Mutations in a minibinder against a Roseivirga HTH LytTR-type domain-containing protein

The target was an HTH LytTR-type domain-containing protein from Roseivirga: MRKENNILIPTTKGVQLEKIKNILCVCAEGSYSELILTSGAKHMISKNLSNLTSLLPDQTFFRIHSSVIINISHIVEIIENEVVMTNDFHFPIAQRRKKEFLEFLKRNSLAL

The starting minibinder was: MKEKWYLYPLMVFYKSKDDGEPYVEYVDVIVKPSELKKAQKKIKKEFEKNNVEDVDFGYQRKPVEIEE

Predicted structure:
């Protein structure tokens, strides 16, 4: 049985409960990370991307670039060395990560 | 001159040599499509003046034509 669908996001007023499926991507800000939701809401997290990579579900989240983790559930299109997200973000795929990324997609998607 | 101007809402990805950590910054540029690569090279050089490496680019959204 699947266990967790939610993430607790610390805020200035307390804690916000958010569905993991609503996380679009995470962008690096040094030792902090900016969590970006499908709604457009942004949350600063006091964990770096490496920490978040180990905490986020590894079947849906992939670190496509040293500065970016994406949720593959929100990819619209992959063209050459770029990924287009549902909010129209265009992220570069790091050259050294491209093969692993494509293999990750095949493992976690129905390939026709 | 027949080429139209576009707003390119760039994301600039880099690694700081000061702390070894990755970053993303947002930079809007207005250029013709044929001049985008040149503009990116200028931005890369400006960032590299500030002790950074591995500069790369994405977009915050699809570039849009500037209406005259």
């Amino acid at each position: 049985m699947r266990k967790e669908n939610n993430i607790l996001i610390p805020t200035t007023k307390g804690v916000q409960l958010e569905k993991i499926k609503n996380i679009l991507c995470v962008c690096a800000e040094g030792s902090y990370s900016e969590l970006i939701l499908t709604s457009g809401a942004k949350h600063m997290i006091s964990k770096n991307l490496s920490n978040l990579t180990s905490l986020l579900p590894d079947q849906t989240f992939f670190r496509i670039h040293s500065s970016v983790i994406i949720n593959i559930s929100h990819i619209v299109e992959i063209i050459e060395n770029e990924v287009v997200m549902t909010n129209d973000f265009h992220f570069p795929i790091a050259q050294r990560r491209k093969k692993e990324f494509l293999e990750f997609l095949k493992r976690n998607s129905l390939a026709l | 001159m027949k080429e139209k101007w576009y707003l390119y809402p760039l994301m600039v990805f880099y690694k700081s040599k000061d702390d070894g950590e990755p970053y993303v910054e947002y930079v809007d540029v207005i250029v013709k499509p044929s001049e985008l690569k040149k503009a990116q090279k200028k931005i890369k050089k400006e960032f590299e003046k500030n002790n950074v490496e591995d500069v790369d680019f994405g977009y915050q959204r699809k570039p849009v034509e500037i209406e005259e």

All structures and effects described here were predicted by a model, not measured, and real binding may differ.

The first design was M11L/F13Y/V24F. Binder M11 had rested on target F89 and F91, F13 on target H65, S67, V68, F91 and P92, and V24 on target C27. The mutations were expected to weaken the complex greatly. The variant could not be placed reliably, so no contacts explained the loss.

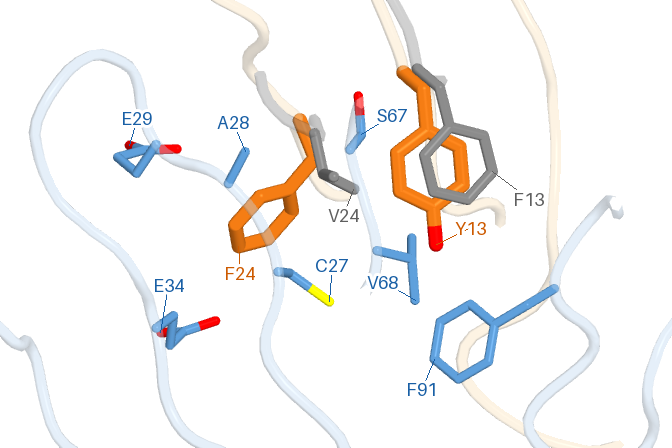
F13Y and V24F near target C27, V68 and F91, with old side chains gray, new ones orange and target residues blue. In every panel, a dashed line is a polar contact in that particular model; the description keeps to bonds found in a majority of the models.

In E21I/P22K/K62R, binder E21 had touched target G30, P22 had sat against target A28, S66 and S67, and the K62 backbone had hydrogen-bonded to target D88. Predicted affinity was lost as a result. The binding mode was uncertain, leaving the cause open.

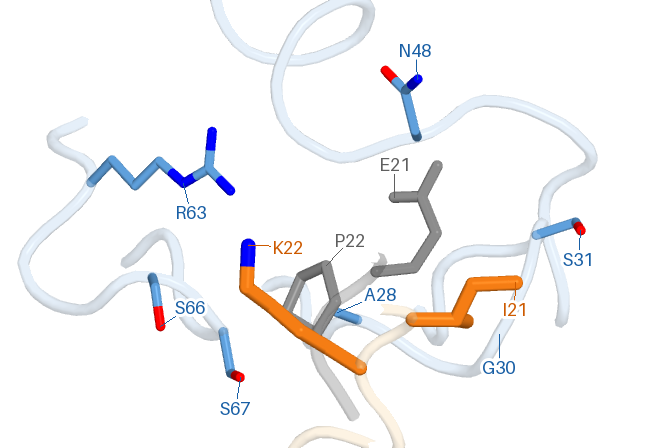
P22K and E21I near target G30, S66 and S67.

F13R/Y23H/R61K replaced the ring lying on target V68 and F91, a tyrosine against target E29 and G30, and an arginine against target D88. The target was predicted to be bound far worse than by the starting design. No dependable pose emerged, though a charge would plausibly suit the greasy patch under F13 poorly.

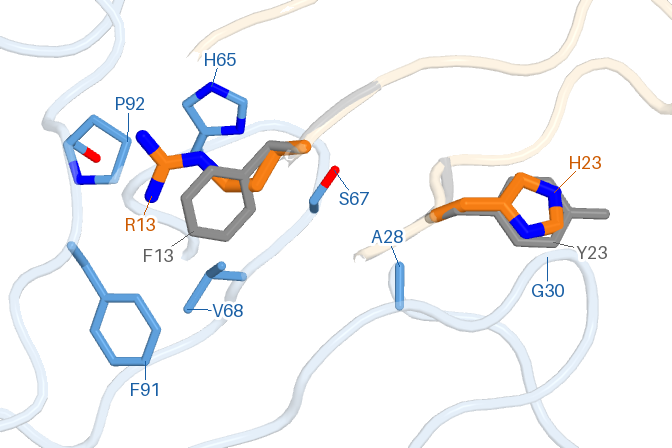
F13R and Y23H, laid onto the earlier pose, near target G30, V68 and F91.

P22H/V24K/E25K altered the binder's second strand, where P22 met target S66, V24 paired its backbone with target A28, and E25 had no steady partner. The modelled interaction benefited, and this became the current lead. H22 hydrogen-bonded to target S66 and K24 formed a salt bridge with target E34. These probably outweighed the lost backbone bonds to target A28 and S67.

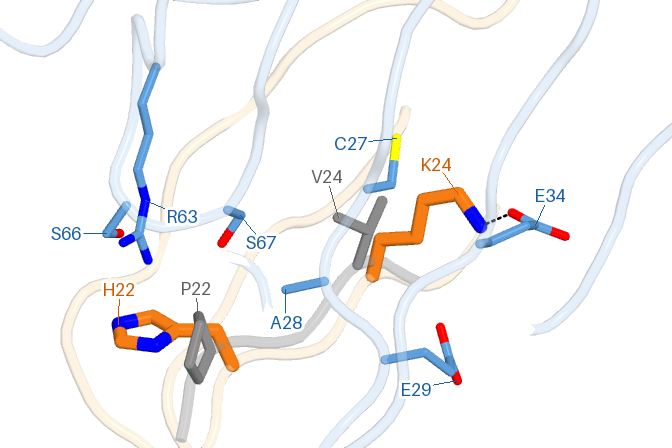
P22H and V24K near target C27, E34 and S66.

K24Y/Y26D/G58A changed that lysine, along with Y26, which grazed target E34, K42 and F89, and G58, which grazed target H90 and P92. Compared with the current lead, it was predicted to reduce affinity. Y24 hydrogen-bonded to target E34 and A58 reached target F91, but losing a positive charge and adding a negative one near a glutamate likely cost more.

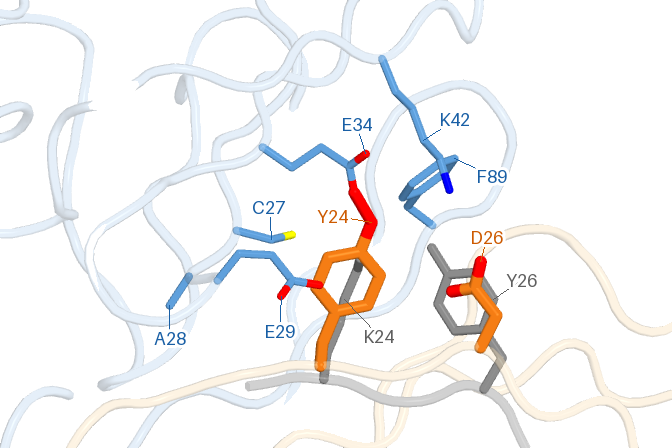
K24Y and Y26D near target E29, E34 and K42.

K24E/Y26Q/Y59T altered the same pair near target E34, plus Y59, which lay along target H90. In predicted binding, the advantage went heavily to the current lead. The pose was unresolved, but repulsion between E24 and the target's glutamates may have contributed.

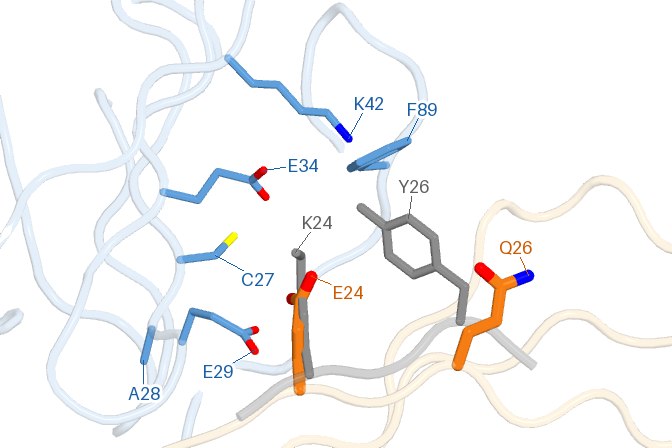
K24E and Y26Q near target E29, E34 and K42.

M11I/F13Y/F57S changed the two residues covering target F91, and F57, which brushed target P92. A weaker complex was expected. Y13 kept the phenylalanine's contacts, whereas I11 lost target F89 and F91, perhaps because branched isoleucine lacks methionine's reach.

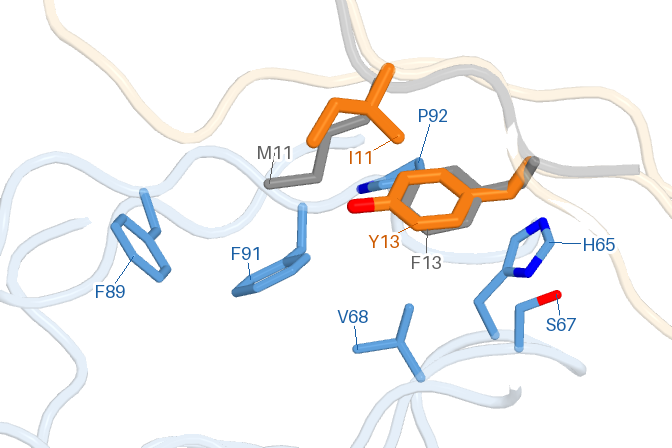
F13Y and M11I near target V68, F89 and F91.

F13Q/E21Y/K24H replaced the ring on target V68 and F91, the glutamate on target G30 and the lysine paired with target E34. Much predicted affinity was lost. Y21 touched target G30 and S31, and H24 hydrogen-bonded to target A28, E29 and E34. These gains apparently could not offset the missing salt bridge and Q13's loss of target V68 and F91.

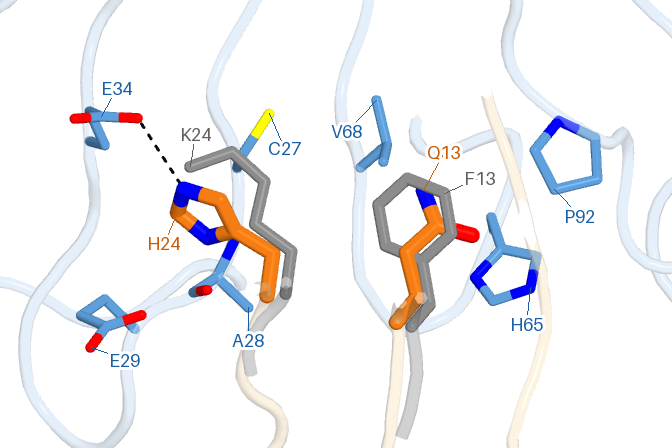
F13Q and K24H near target E29, E34 and V68.

In P9I/N50Q/K62F, only K62 had held the target steadily, through a backbone bond to its D88; P9 sat in the binder's first strand and N50 in a loop. The target was predicted to be bound far better, making this the current lead. None of the new residues made steady contact, but F13 gained target C27, K24 packed against target E34, and Y26 hydrogen-bonded to that glutamate. The effect may have been indirect, since isoleucine suits a strand better than proline, but no mutation was tested alone.

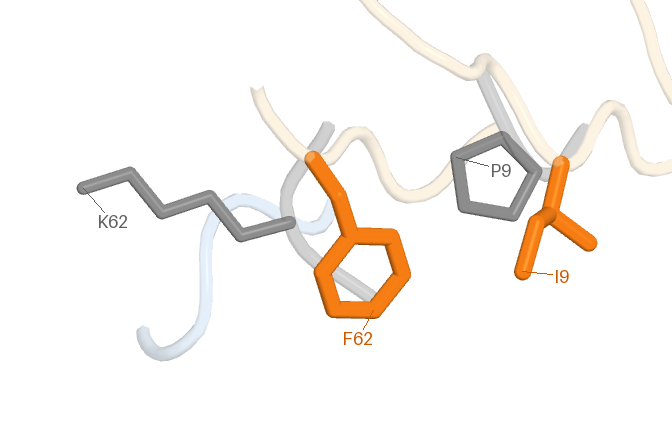
K62F and P9I, with the old binder laid onto the new pose and no target residue close enough to draw.

K24G/Y59I/R61I removed side chains that now formed salt bridges with target E29 and E34, a hydrogen bond with target H90, and a salt bridge with target D88, respectively. The modelled interaction suffered. All three new residues made backbone bonds, suggesting that strand pairing could not substitute for the polar side chains.

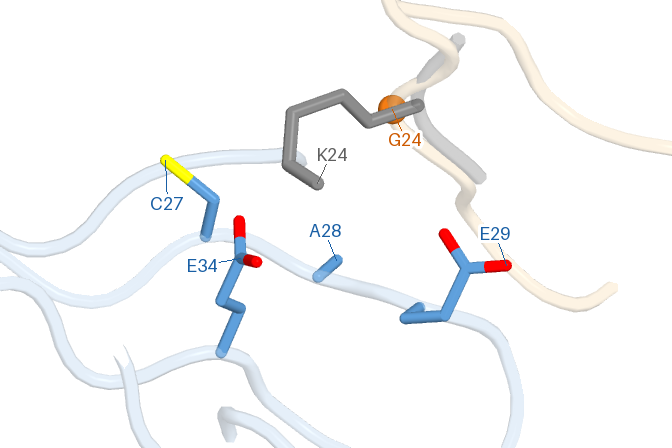
K24G near target A28, E29 and E34.

In Y23F/F57A/Q60E, Y23 had leaned on target E29 and G30, F57 had skimmed target P92, and Q60 had bonded to the backbone of target N87. The design was predicted to reduce affinity sharply. F23 and A57 kept similar contacts, but E60 lost its bond and R61 lost backbone pairing with target D88. Glutamate, lacking the amide's hydrogen-bond donor, may have loosened this edge.

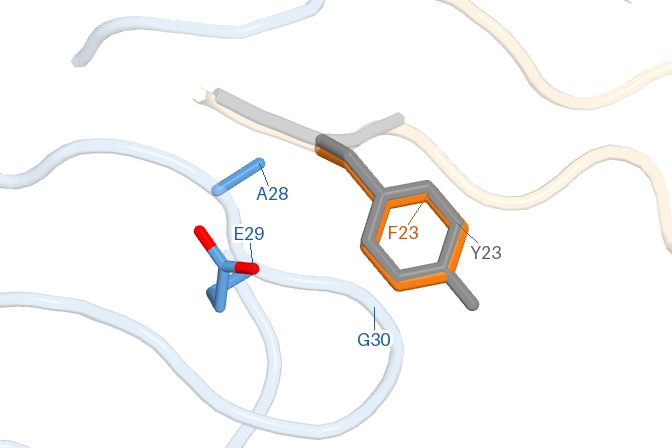
Y23F near target A28, E29 and G30.

Y26M/D56Q/Q60N changed residues hydrogen-bonded to target E34, H65 and N87, respectively. Computed binding favored the current lead. Q56 kept its bond, while M26 and N60 lost theirs, probably because methionine has no hydroxyl and asparagine was too short.

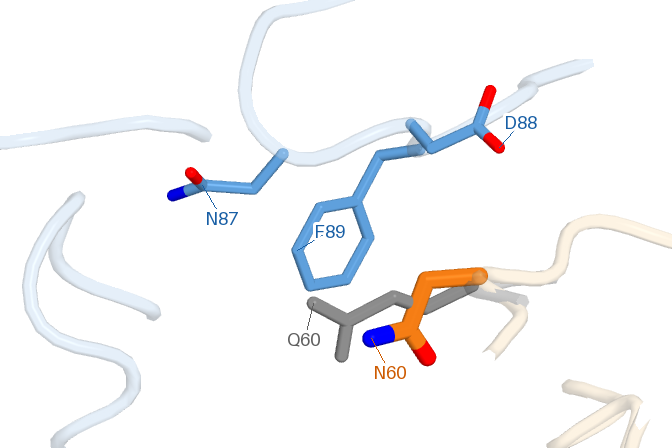
Q60N near target N87, D88 and F89.

F13N/K24N/R61Q put amides in place of the ring on target F91 and the charges facing target E29, E34 and D88. It was expected to weaken the complex greatly. N13 touched only target H65 and S67, while N24 and Q61 made hydrogen bonds without salt bridges. Both lost packing and lost charge likely mattered.

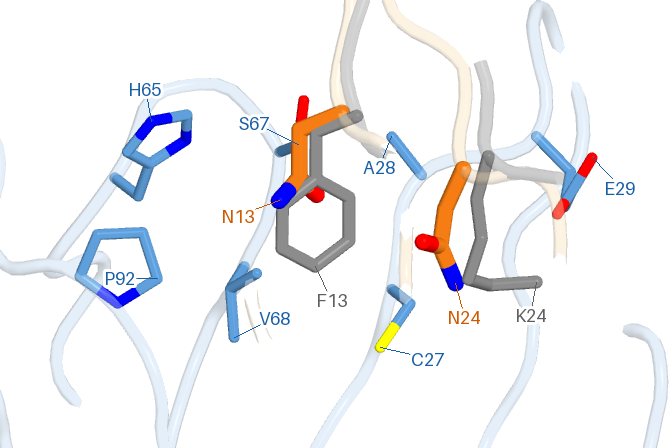
F13N and K24N near target A28, H65 and S67.

I9P/D18N/K24V restored two starting residues and changed a loop aspartate; of the three, only K24 had engaged the target, at C27, E29 and E34. Predicted affinity fell steeply. V24 recovered backbone pairing with target A28 but could form no salt bridge, and proline may also have disturbed the first strand.

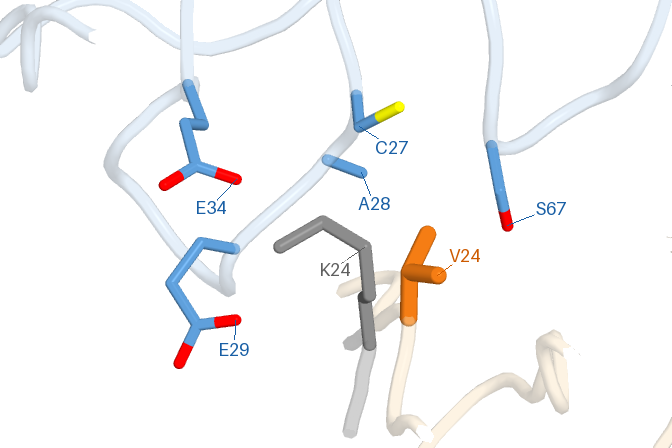
K24V near target A28, E29 and E34.

F13V/K24R/Y26L shrank the ring on the target's hydrophobic patch and changed both partners of target E34. The target was predicted to be bound worse than by the current lead. R24 kept a salt bridge there, but L26 lost its hydrogen bond and V13 reached only target S67, seemingly too small for the patch.

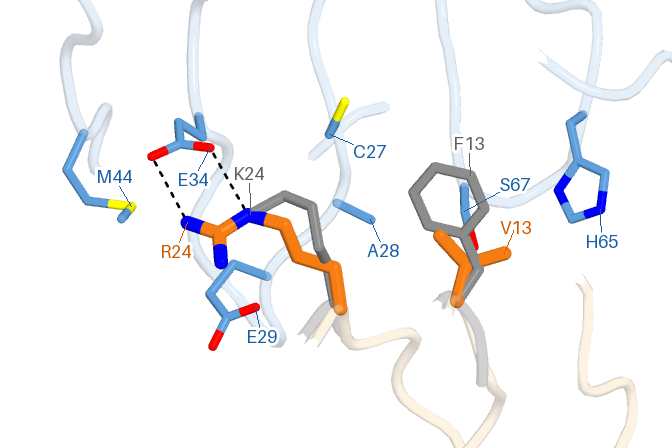
K24R and F13V near target E29, E34 and S67.

F13Y/H22W/Y59L exchanged the rings lying on that patch, on target S66 and on target H90. The modelled interaction suffered badly. W22 added target H65, but L59 lost the side-chain bond to target H90, and Y13 lost target C27, V68 and F91. Since tyrosine had covered V68 and F91 earlier, its hydroxyl was unlikely to be the whole explanation.

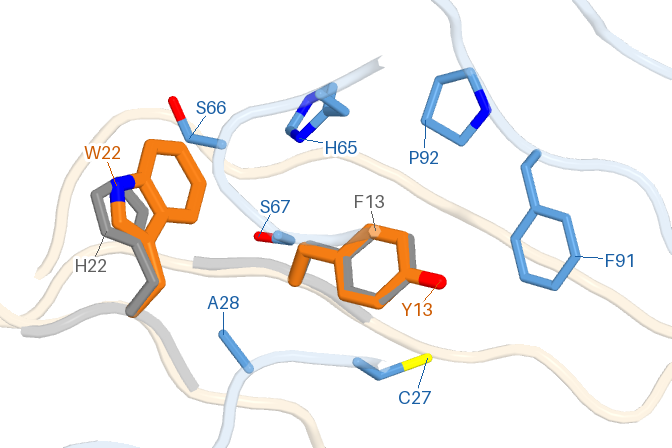
F13Y and H22W near target H65, S66 and F91.

F13M/D56L/Y59F replaced the same central ring and the side chains hydrogen-bonded to target H65 and H90. It was predicted to reduce affinity. Both bonds disappeared, and M13 held target V68 and P92 but not C27 or F91, suggesting that a flexible chain only partly mimicked the ring.

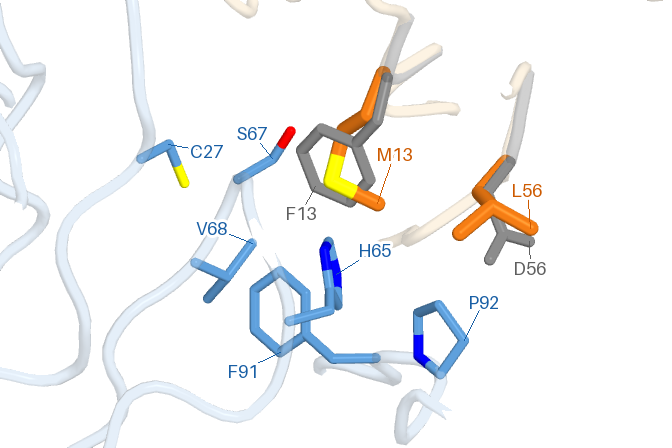
F13M and D56L near target H65, V68 and P92.

In F13Q/Q60K/R61E, the old residues had engaged the target's hydrophobic patch, N87 and D88. The current lead held a large advantage in predicted binding. K60 preserved the bond to target N87, but Q13 lost target C27, V68 and F91, and E61 lost steady contact, presumably repelled by target D88.

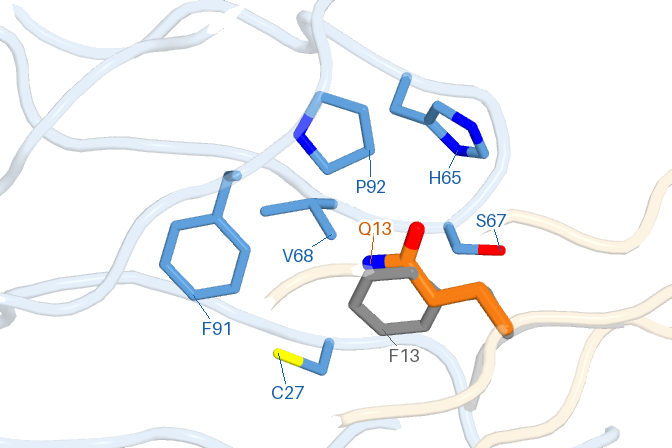
F13Q near target H65, V68 and F91.

M11W/F13L/Q60L changed both residues over target F91 and the glutamine bonded to target N87. A much weaker complex was expected. W11 spread onto target C25, C27 and I36, but L13 lost target C27, V68 and F91, and L60 lost the hydrogen bond. The extra packing apparently did not compensate.

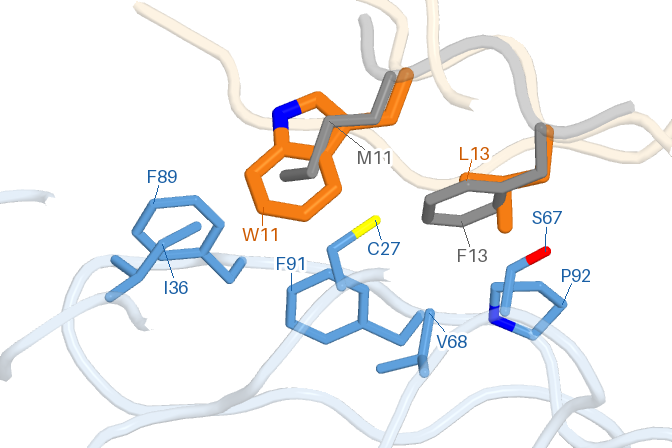
F13L and M11W near target C27, I36, F89 and F91.

The best design overall carried P9I/P22H/V24K/E25K/N50Q/K62F and was predicted to bind far better than the start, with a confidently modelled interface. Its sequence was: MKEKWYLYILMVFYKSKDDGEHYKKYVDVIVKPSELKKAQKKIKKEFEKQNVEDVDFGYQRFPVEIEE

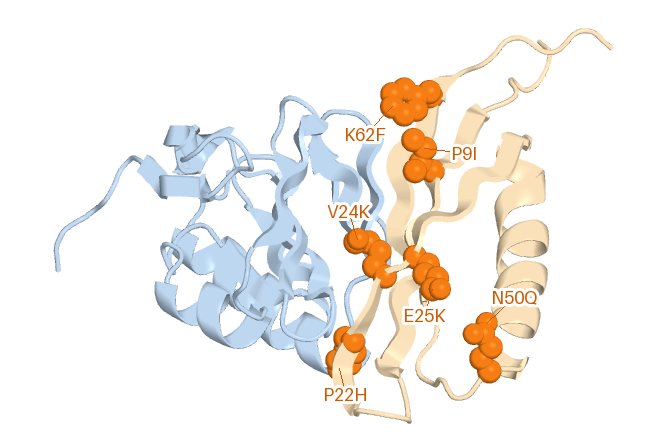
The final complex, with the target pale blue, the binder pale orange and side chains that differ from the start as orange spheres.

Because mutations always came in groups, the preferences at single positions remained inferences. The predictions favored a hydrophobic center, with binder M11 on target F89 and F91, and F13 across target C27, V68, F91 and P92. On one side they favored backbone pairing from H22 to target G30, a positive K24 at target E29 and E34, and the Y26 hydroxyl at target E34. On the other they favored hydrogen-bonding side chains at binder 56, 59 and 60 for target H65, H90 and N87, and a positive R61 at target D88, with the backbones of 59 and 61 paired to the target. They disfavored designs that replaced F13, put acids opposite the target's acids, stripped away the flanking hydrogen bonds or returned proline to binder position 9.